# Side-chain swaps in a minibinder against 2-amino-4-hydroxy-6-hydroxymethyldihydropteridine pyrophosphokinase

The target was 2-amino-4-hydroxy-6-hydroxymethyldihydropteridine pyrophosphokinase from Bacteroidales.

Target sequence: MWDGRRETRHQEKKKVELYLGLGSNQGNRELNIEHAVSMLNVELKTPYKAISSFIETEPWRFESQQKFINAVVLYELDLPEGYNPEAEGLMILEICKDIERKMGRSAEAQYDERGARIYSDRPIDIDILLFGDNKIDCPELTVPHKLMYERDFVMIPLKELNDKL

Starting minibinder: GKKEAIKLAKKLIKVLKKLLKKLEDAGDPDDAGNIEAVKLLIEAGEENLQNIEEADEDEEENVIKIFLQFVKFAIRVIKQINQ

In silico complex, binder last:
Amino acid sequence: MWDGRRETRHQEKKKVELYLGLGSNQGNRELNIEHAVSMLNVELKTPYKAISSFIETEPWRFESQQKFINAVVLYELDLPEGYNPEAEGLMILEICKDIERKMGRSAEAQYDERGARIYSDRPIDIDILLFGDNKIDCPELTVPHKLMYERDFVMIPLKELNDKL
Amino acid sequence: GKKEAIKLAKKLIKVLKKLLKKLEDAGDPDDAGNIEAVKLLIEAGEENLQNIEEADEDEEENVIKIFLQFVKFAIRVIKQINQ
Repeated sequence: MWDGRRETRHQEKKKVELYLGLGSNQGNRELNIEHAVSMLNVELKTPYKAISSFIETEPWRFESQQKFINAVVLYELDLPEGYNPEAEGLMILEICKDIERKMGRSAEAQYDERGARIYSDRPIDIDILLFGDNKIDCPELTVPHKLMYERDFVMIPLKELNDKL
Repeated sequence: GKKEAIKLAKKLIKVLKKLLKKLEDAGDPDDAGNIEAVKLLIEAGEENLQNIEEADEDEEENVIKIFLQFVKFAIRVIKQINQ
């Protein structure tokens, strides 16, 4: 009698939700957010699960003449059950920073005389809001994001996503 | 499938490179932002192509979905620039 059926090794993976906040107050703000999401899909190796409506909000400083457009995007990541939350969170943070830097390079149509990016203006901000049920508190990263629960430009789009799910 | 996605990726990159050359040859300073956006799209297109070529069986569906979303976005940028 032949037992030719081998059980496929069960992968101990779990779905982990990643919520990212997106903001832009320079150039074509909606296009910037969409561009950042396109790059995030590639770097996170998965398409986003859901994205909020884009909302327009007042800047943090009243002296600013530029209004923000904000959105929240949700990813479901496939991570090993034993993953290290801080290590994974820092990897995600570096992805976010790399995208911000790349898009800041594209906005350097206004370069200084040495060809360097003028650092005070970048077209996109990407914040890690929530990463599963993890709590991370290290010098580089705080998750849940600091003060996110007090910010309408985060909580409105976040609530919209959760209501749709 | 994978072969069709590779073919489409190569075609899209070629279209983007032609658009970049058209913008650069025109020499319009108002196109500087568009030039940088198209350069980023070319980089992203080449990264998508590499990911499709390197994808294993488990990754292929996601990699192709990511690429197709990128194509949709890239086409919209091309249309906006050509307006």

However plausible they seem, all structures and binding effects here were computed, not measured.

## Step 1: Ala32Tyr/Phe73Thr

Ala32, in the binder's second helix, had no steady target contact, while Phe73, in the third, lay against the target's helical residues Leu31, Glu34 and His35. The predicted effect of swapping both was strongly negative. No reliable binding pose emerged. Threonine may have been too small to cover that patch, but the added tyrosine could also have been responsible.

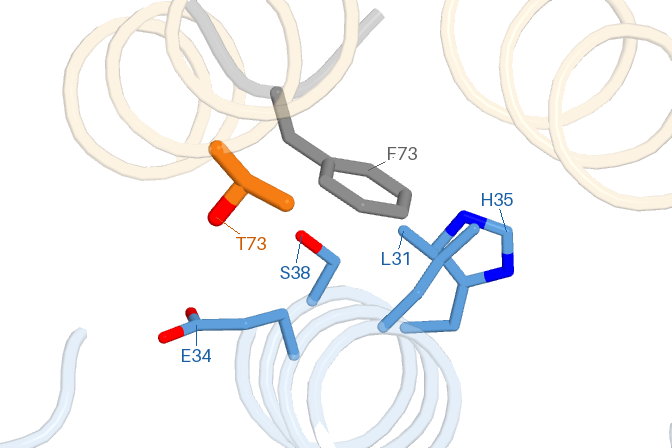
Phe73Thr near the target's Leu31, Glu34 and His35, with the old side chain gray, the new one orange and target residues blue. Here and below, any dashes link polar atoms that lie close in one sampled model; the description keeps to bonds found in a majority of the models.

## Step 2: Phe73Arg

This swap replaced only the ring covering the target's Leu31, Glu34 and His35. Its predicted effect was negative. Arginine kept just the Glu34 contact, suggesting that a flexible, charged chain covered the patch less well. Elsewhere, binder Asn62 gained a hydrogen bond to the target's Lys45 backbone, and binder Glu47 left target Val42.

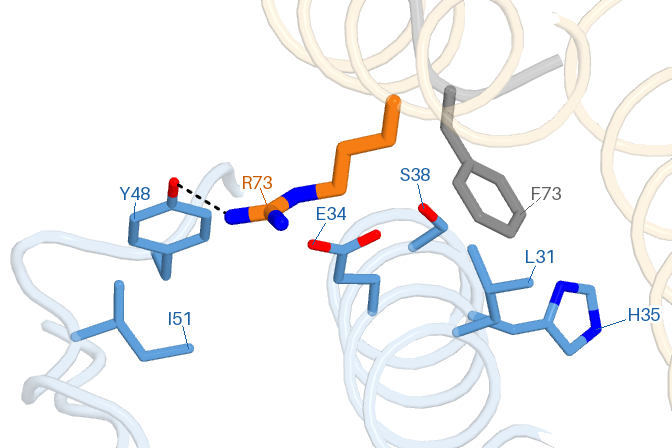
Phe73Arg with the target's Leu31, Glu34, His35 and Ser38.

## Step 3: Gly33Asn

Gly33, in the binder's second helix, made no lasting contact with the target. With asparagine there, the predicted effect was neutral. The new amide only grazed the target's Gly27, probably too lightly to matter.

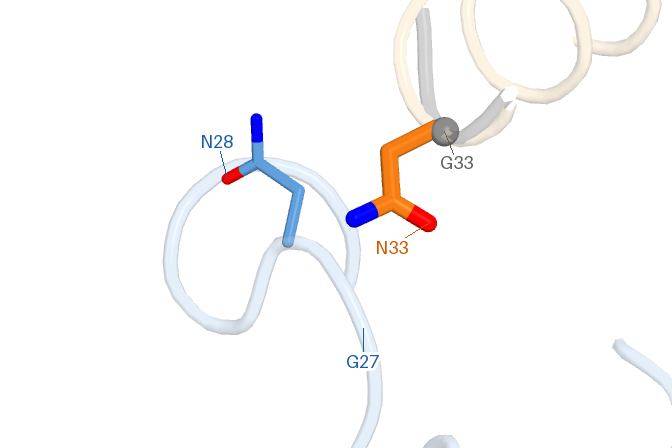
Gly33Asn near the target's Gly27 and Asn28, with the two designs superimposed.

## Step 4: Gln50Glu

Gln50, farther along the same binder helix, also lacked a steady partner. Adding a negative charge had essentially no predicted effect. Glutamate likewise stayed clear of the target, and although binder Asn62 again bonded to the target's Lys45 backbone, the starting design remained the current lead.

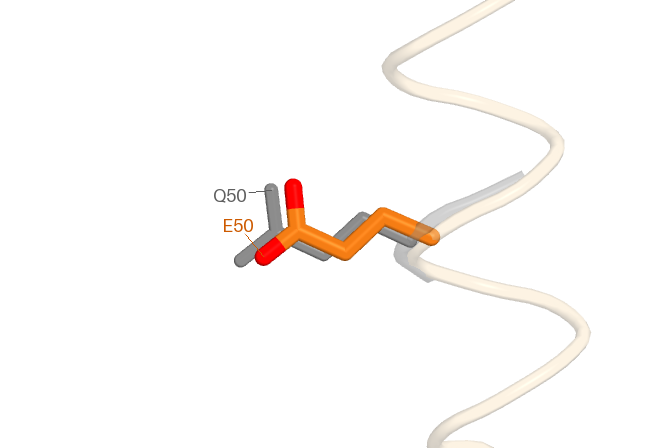
Gln50Glu, with no target residue close enough to be drawn.

## Step 5: Glu47Phe/Gln69Arg

The binder's Glu47, in the second helix, rested on target Val42, close to the like charge of target Glu43. Its Gln69, in the third, hydrogen-bonded to target Asn41. Together the swaps had a strongly positive predicted effect, and this design became the current lead.

In a shifted pose, Phe47 spread across the target's Asn41 and Val42 at a helix end and Lys45 and Thr46 in the following loop. Arg69 lay along target Glu34 and formed a salt bridge with it. The binder's Glu43 now met Val42, its Asn62 bonded to the Tyr48 backbone, and its Ile66 traded Asn41 and Val42 for Tyr48, while its Lys65 left Pro47. Broader packing, relief of charge repulsion and the new ion pair could all have helped, but neither swap was tested alone.

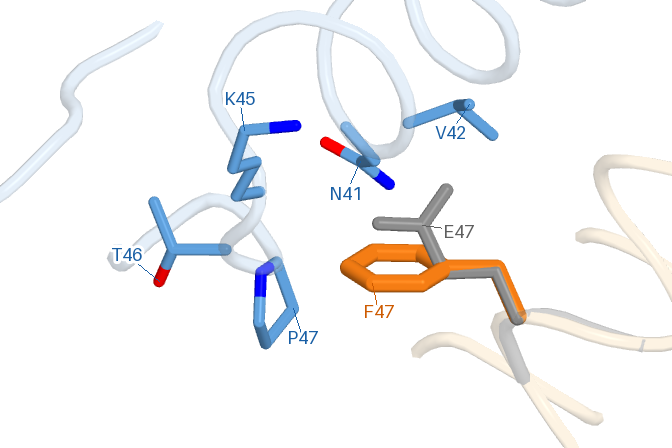
Glu47Phe with the target's Asn41, Val42, Lys45, Thr46 and Pro47, the two designs superimposed.

## Step 6: Arg69His

Histidine replaced the binder arginine that packed and paired with target Glu34. The predicted effect was strongly negative, leaving no dependable pose. A shorter, mostly uncharged ring probably could not sustain the salt bridge in this arrangement.

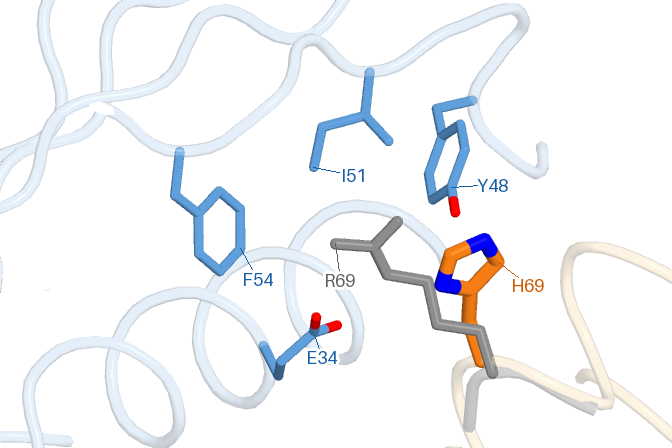
Arg69His near the target's Glu34, Tyr48, Ile51 and Phe54, with the two designs superimposed.

## Step 7: Glu43Ser

The binder's Glu43, in the second helix, leaned on target Val42 despite lying near the target's own Glu43. Shortening it to serine had a large negative predicted effect. Serine scarcely reached Val42, and binder Arg76 lost a salt bridge to target Glu30. The packing apparently mattered more than any repulsion removed.

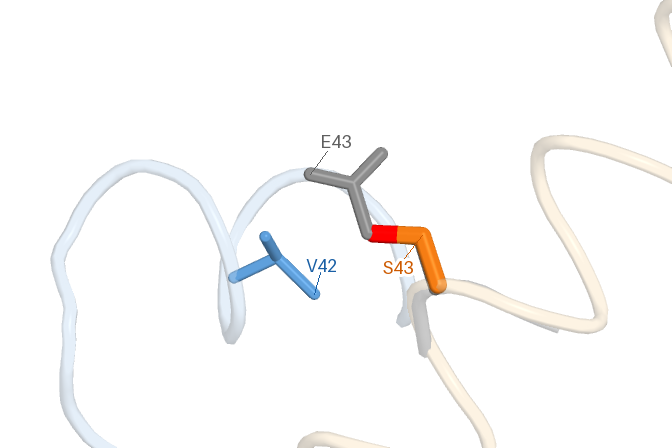
Glu43Ser beside the target's Val42.

## Step 8: Glu43Arg

Here the same binder glutamate, against target Val42 and near target Glu43, had its charge reversed. The predicted effect was negative. Arginine did form a salt bridge with target Glu43 but no longer packed on Val42, which seemed a poor exchange.

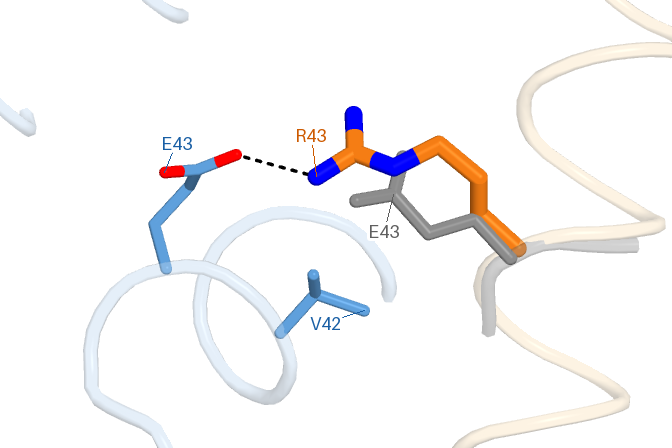
Glu43Arg with the target's Val42 and Glu43.

## Step 9: Ile66Met

Ile66, in the binder's third helix, sat against the target's loop residues Pro47 and Tyr48. Methionine's predicted effect was sharply negative, and the binder could not be placed with confidence. Both residues are hydrophobic, so the fit may have depended on isoleucine's compact, branched shape.

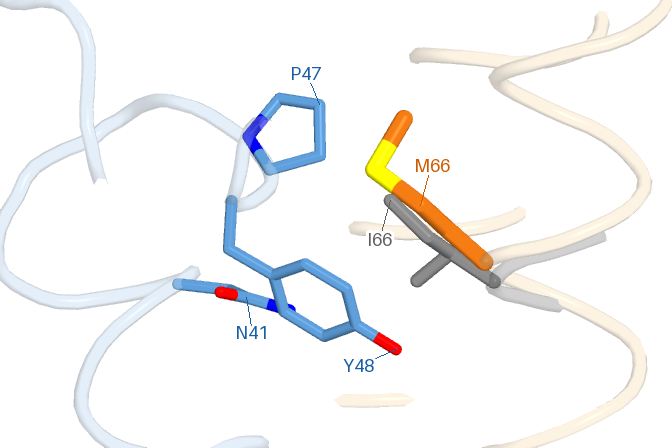
Ile66Met near the target's Asn41, Pro47 and Tyr48, with the two designs superimposed.

## Step 10: Glu36Ser/Val77Leu

Glu36, in the binder's second helix, just brushed target Ser106, and Val77, in the third, rested on target Leu31. For the pair of swaps, the predicted effect was negative. Ser36 skimmed target Lys102, Leu77 kept the Leu31 contact, and binder Leu40 gained packing on Lys102. These contacts did not explain the decline or implicate either swap.

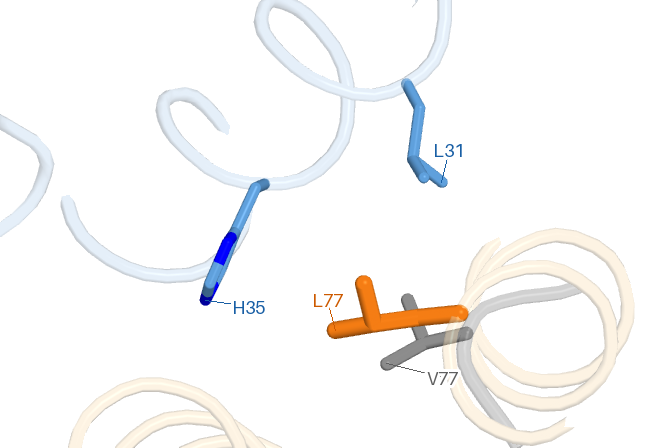
Val77Leu with the target's Leu31 and His35.

## Step 11: Asn62Arg/Val63Asp

Early in the binder's third helix, Asn62 hydrogen-bonded to the target's Tyr48 backbone and Val63 lightly touched target Pro47. Changing both gave a negative predicted effect. Arg62 only grazed Pro47 and Tyr48, Asp63 stayed in faint contact with Pro47, and binder Ile66 lost its packing on that proline. The hold on the loop seemed looser, though the two swaps could not be separated.

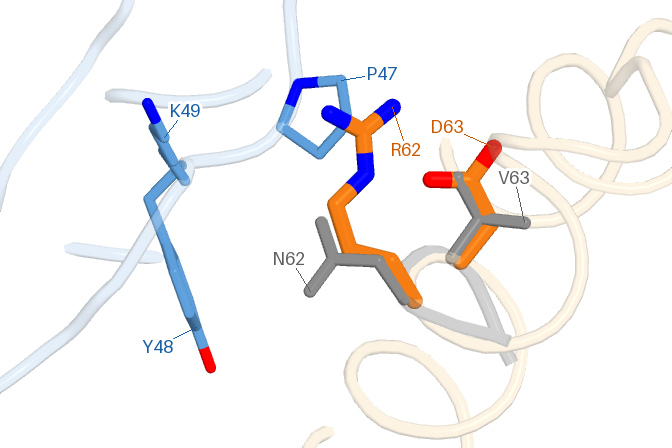
Asn62Arg/Val63Asp with the target's Pro47, Tyr48 and Lys49.

## Step 12: Glu43Met/Phe73Trp

This step changed the binder glutamate on target Val42 and the phenylalanine on target Leu31, Glu34 and His35. The predicted effect was heavily negative, with no trustworthy pose. Tryptophan may have been too bulky, or methionine a poor substitute for a polar side chain; either could have been enough.

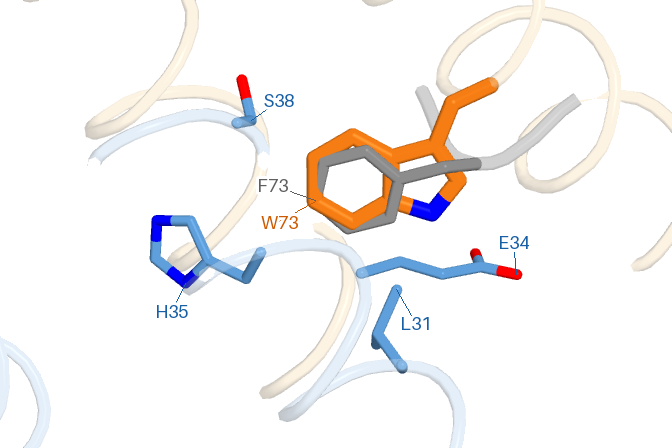
Phe73Trp with the target's Leu31, Glu34, His35 and Ser38.

## Step 13: Gly33Gln

In the current lead, binder Gly33 lay just within reach of the target's Arg105 and Ser106. The predicted effect of glutamine was negligible. It merely brushed Arg105, consistent with a position at the edge of the interface.

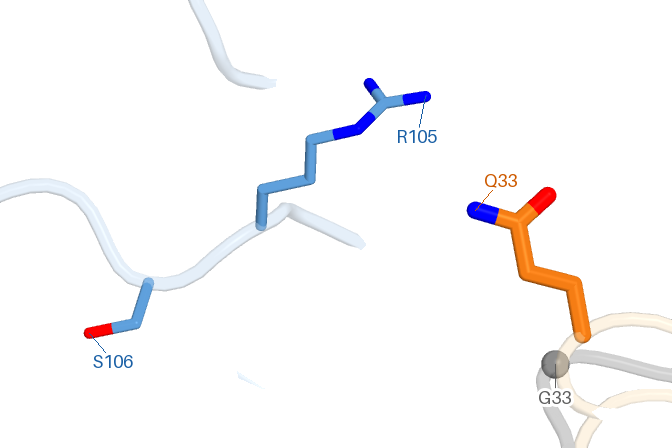
Gly33Gln near the target's Arg105 and Ser106.

## Step 14: Leu40Ala

Leu40, in the binder's second helix, pressed against His35 and Met39 on the target helix. Trimming it to alanine had a positive predicted effect, making this the current lead. Alanine retained only light contact with both residues, so the contacts did not account for the gain. Less bulk may have let the neighboring side chains settle more comfortably.

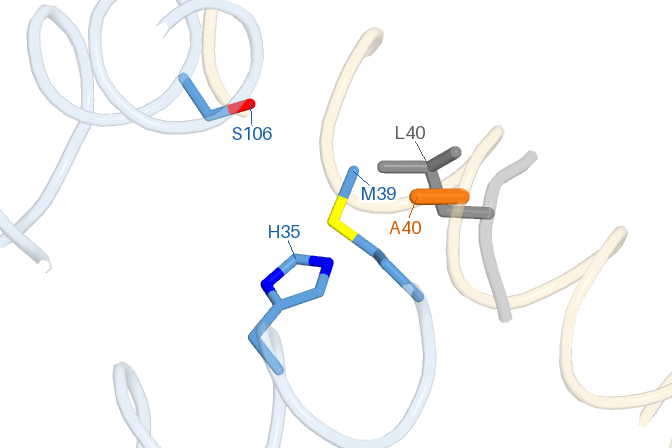
Leu40Ala with the target's His35, Met39 and Ser106.

## Step 15: Ile66Ala

The binder's Ile66, now resting on target Tyr48, was cut back to alanine. A strongly negative predicted effect followed, and no convincing pose was found. A methyl group was probably too small to fill the space. Together with the methionine result, this suggested a need for both size and shape.

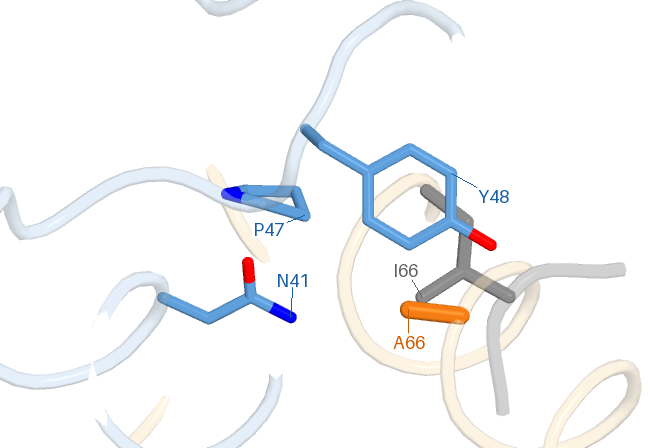
Ile66Ala near the target's Asn41, Pro47 and Tyr48, with the two designs superimposed.

## Step 16: Asn62Arg

By this point, binder Asn62 made only glancing contact with the target's Tyr48 and Lys49. Swapped in without a change at Val63, arginine had a positive predicted effect and gave a new lead. It hydrogen-bonded to the Tyr48 backbone, while the binder's Phe47 and Asn51 gained packing on target Pro47. The longer side chain probably reached the loop more easily. This cast suspicion on Asp63 in step 11, although Leu40Ala had also been added since.

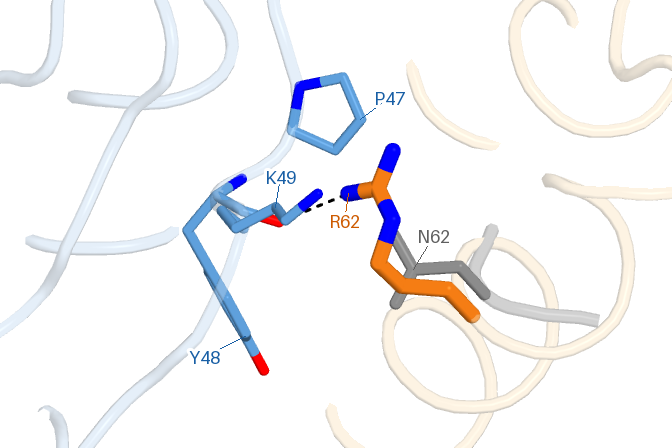
Asn62Arg with the target's Pro47, Tyr48 and Lys49.

## Step 17: Glu43Gln

The binder's Glu43, still on target Val42 and near target Glu43, was exchanged for its uncharged counterpart. The predicted effect was neutral, so the current lead kept glutamate. Glutamine preserved the Val42 packing, suggesting that this contact counted for more than the negative charge.

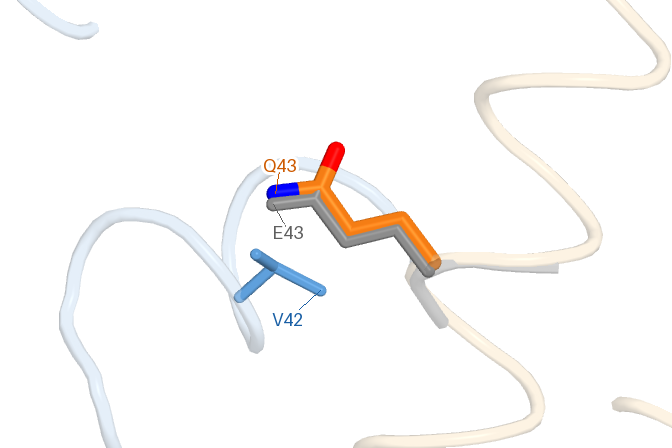
Glu43Gln beside the target's Val42.

## The resulting design

The best design carried Leu40Ala/Glu47Phe/Asn62Arg/Gln69Arg. It was predicted to bind far better than the starting minibinder, with a confidently modelled interface.

Final sequence: GKKEAIKLAKKLIKVLKKLLKKLEDAGDPDDAGNIEAVKALIEAGEFNLQNIEEADEDEEERVIKIFLRFVKFAIRVIKQINQ

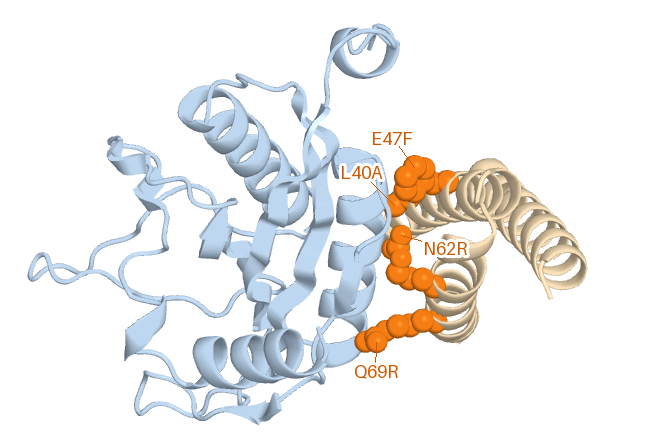
The whole final complex, with the target pale blue, the binder pale orange and side chains that differ from the start as orange spheres.

## What this target wants from a binder

The predictions favored a binder lying along the target helix from Leu31 to Val42 and holding the loop that follows. On the helix, they favored phenylalanine at binder position 73 over Leu31, Glu34 and His35, and a long, positive side chain at 69 paired with Glu34. Position 43 called for a medium-length polar residue, glutamate or glutamine, against Val42, and alanine was preferred to leucine at 40. The binder's Ala44 and Phe70 on target Ser38, and its Arg76 and Val77 on target Leu31, completed this face.

At the loop, the favored binder residues were an aromatic ring at 47 across the target's Asn41, Val42 and Lys45 to Pro47, though it was introduced only together with Arg69; a branched isoleucine at 66 against Tyr48; and arginine at 62 reaching the Tyr48 backbone. Binder positions 33 and 50 made little difference with the polar residues tried.

The predictions argued against methionine or alanine at binder position 66, histidine at 69, serine at 43, and arginine at 43 or 73, where the added charge came at the expense of packing. Tyr32, Ser36, Met43, Asp63, Thr73, Trp73 and Leu77 appeared only in unfavorable pairs, so their individual effects remained uncertain.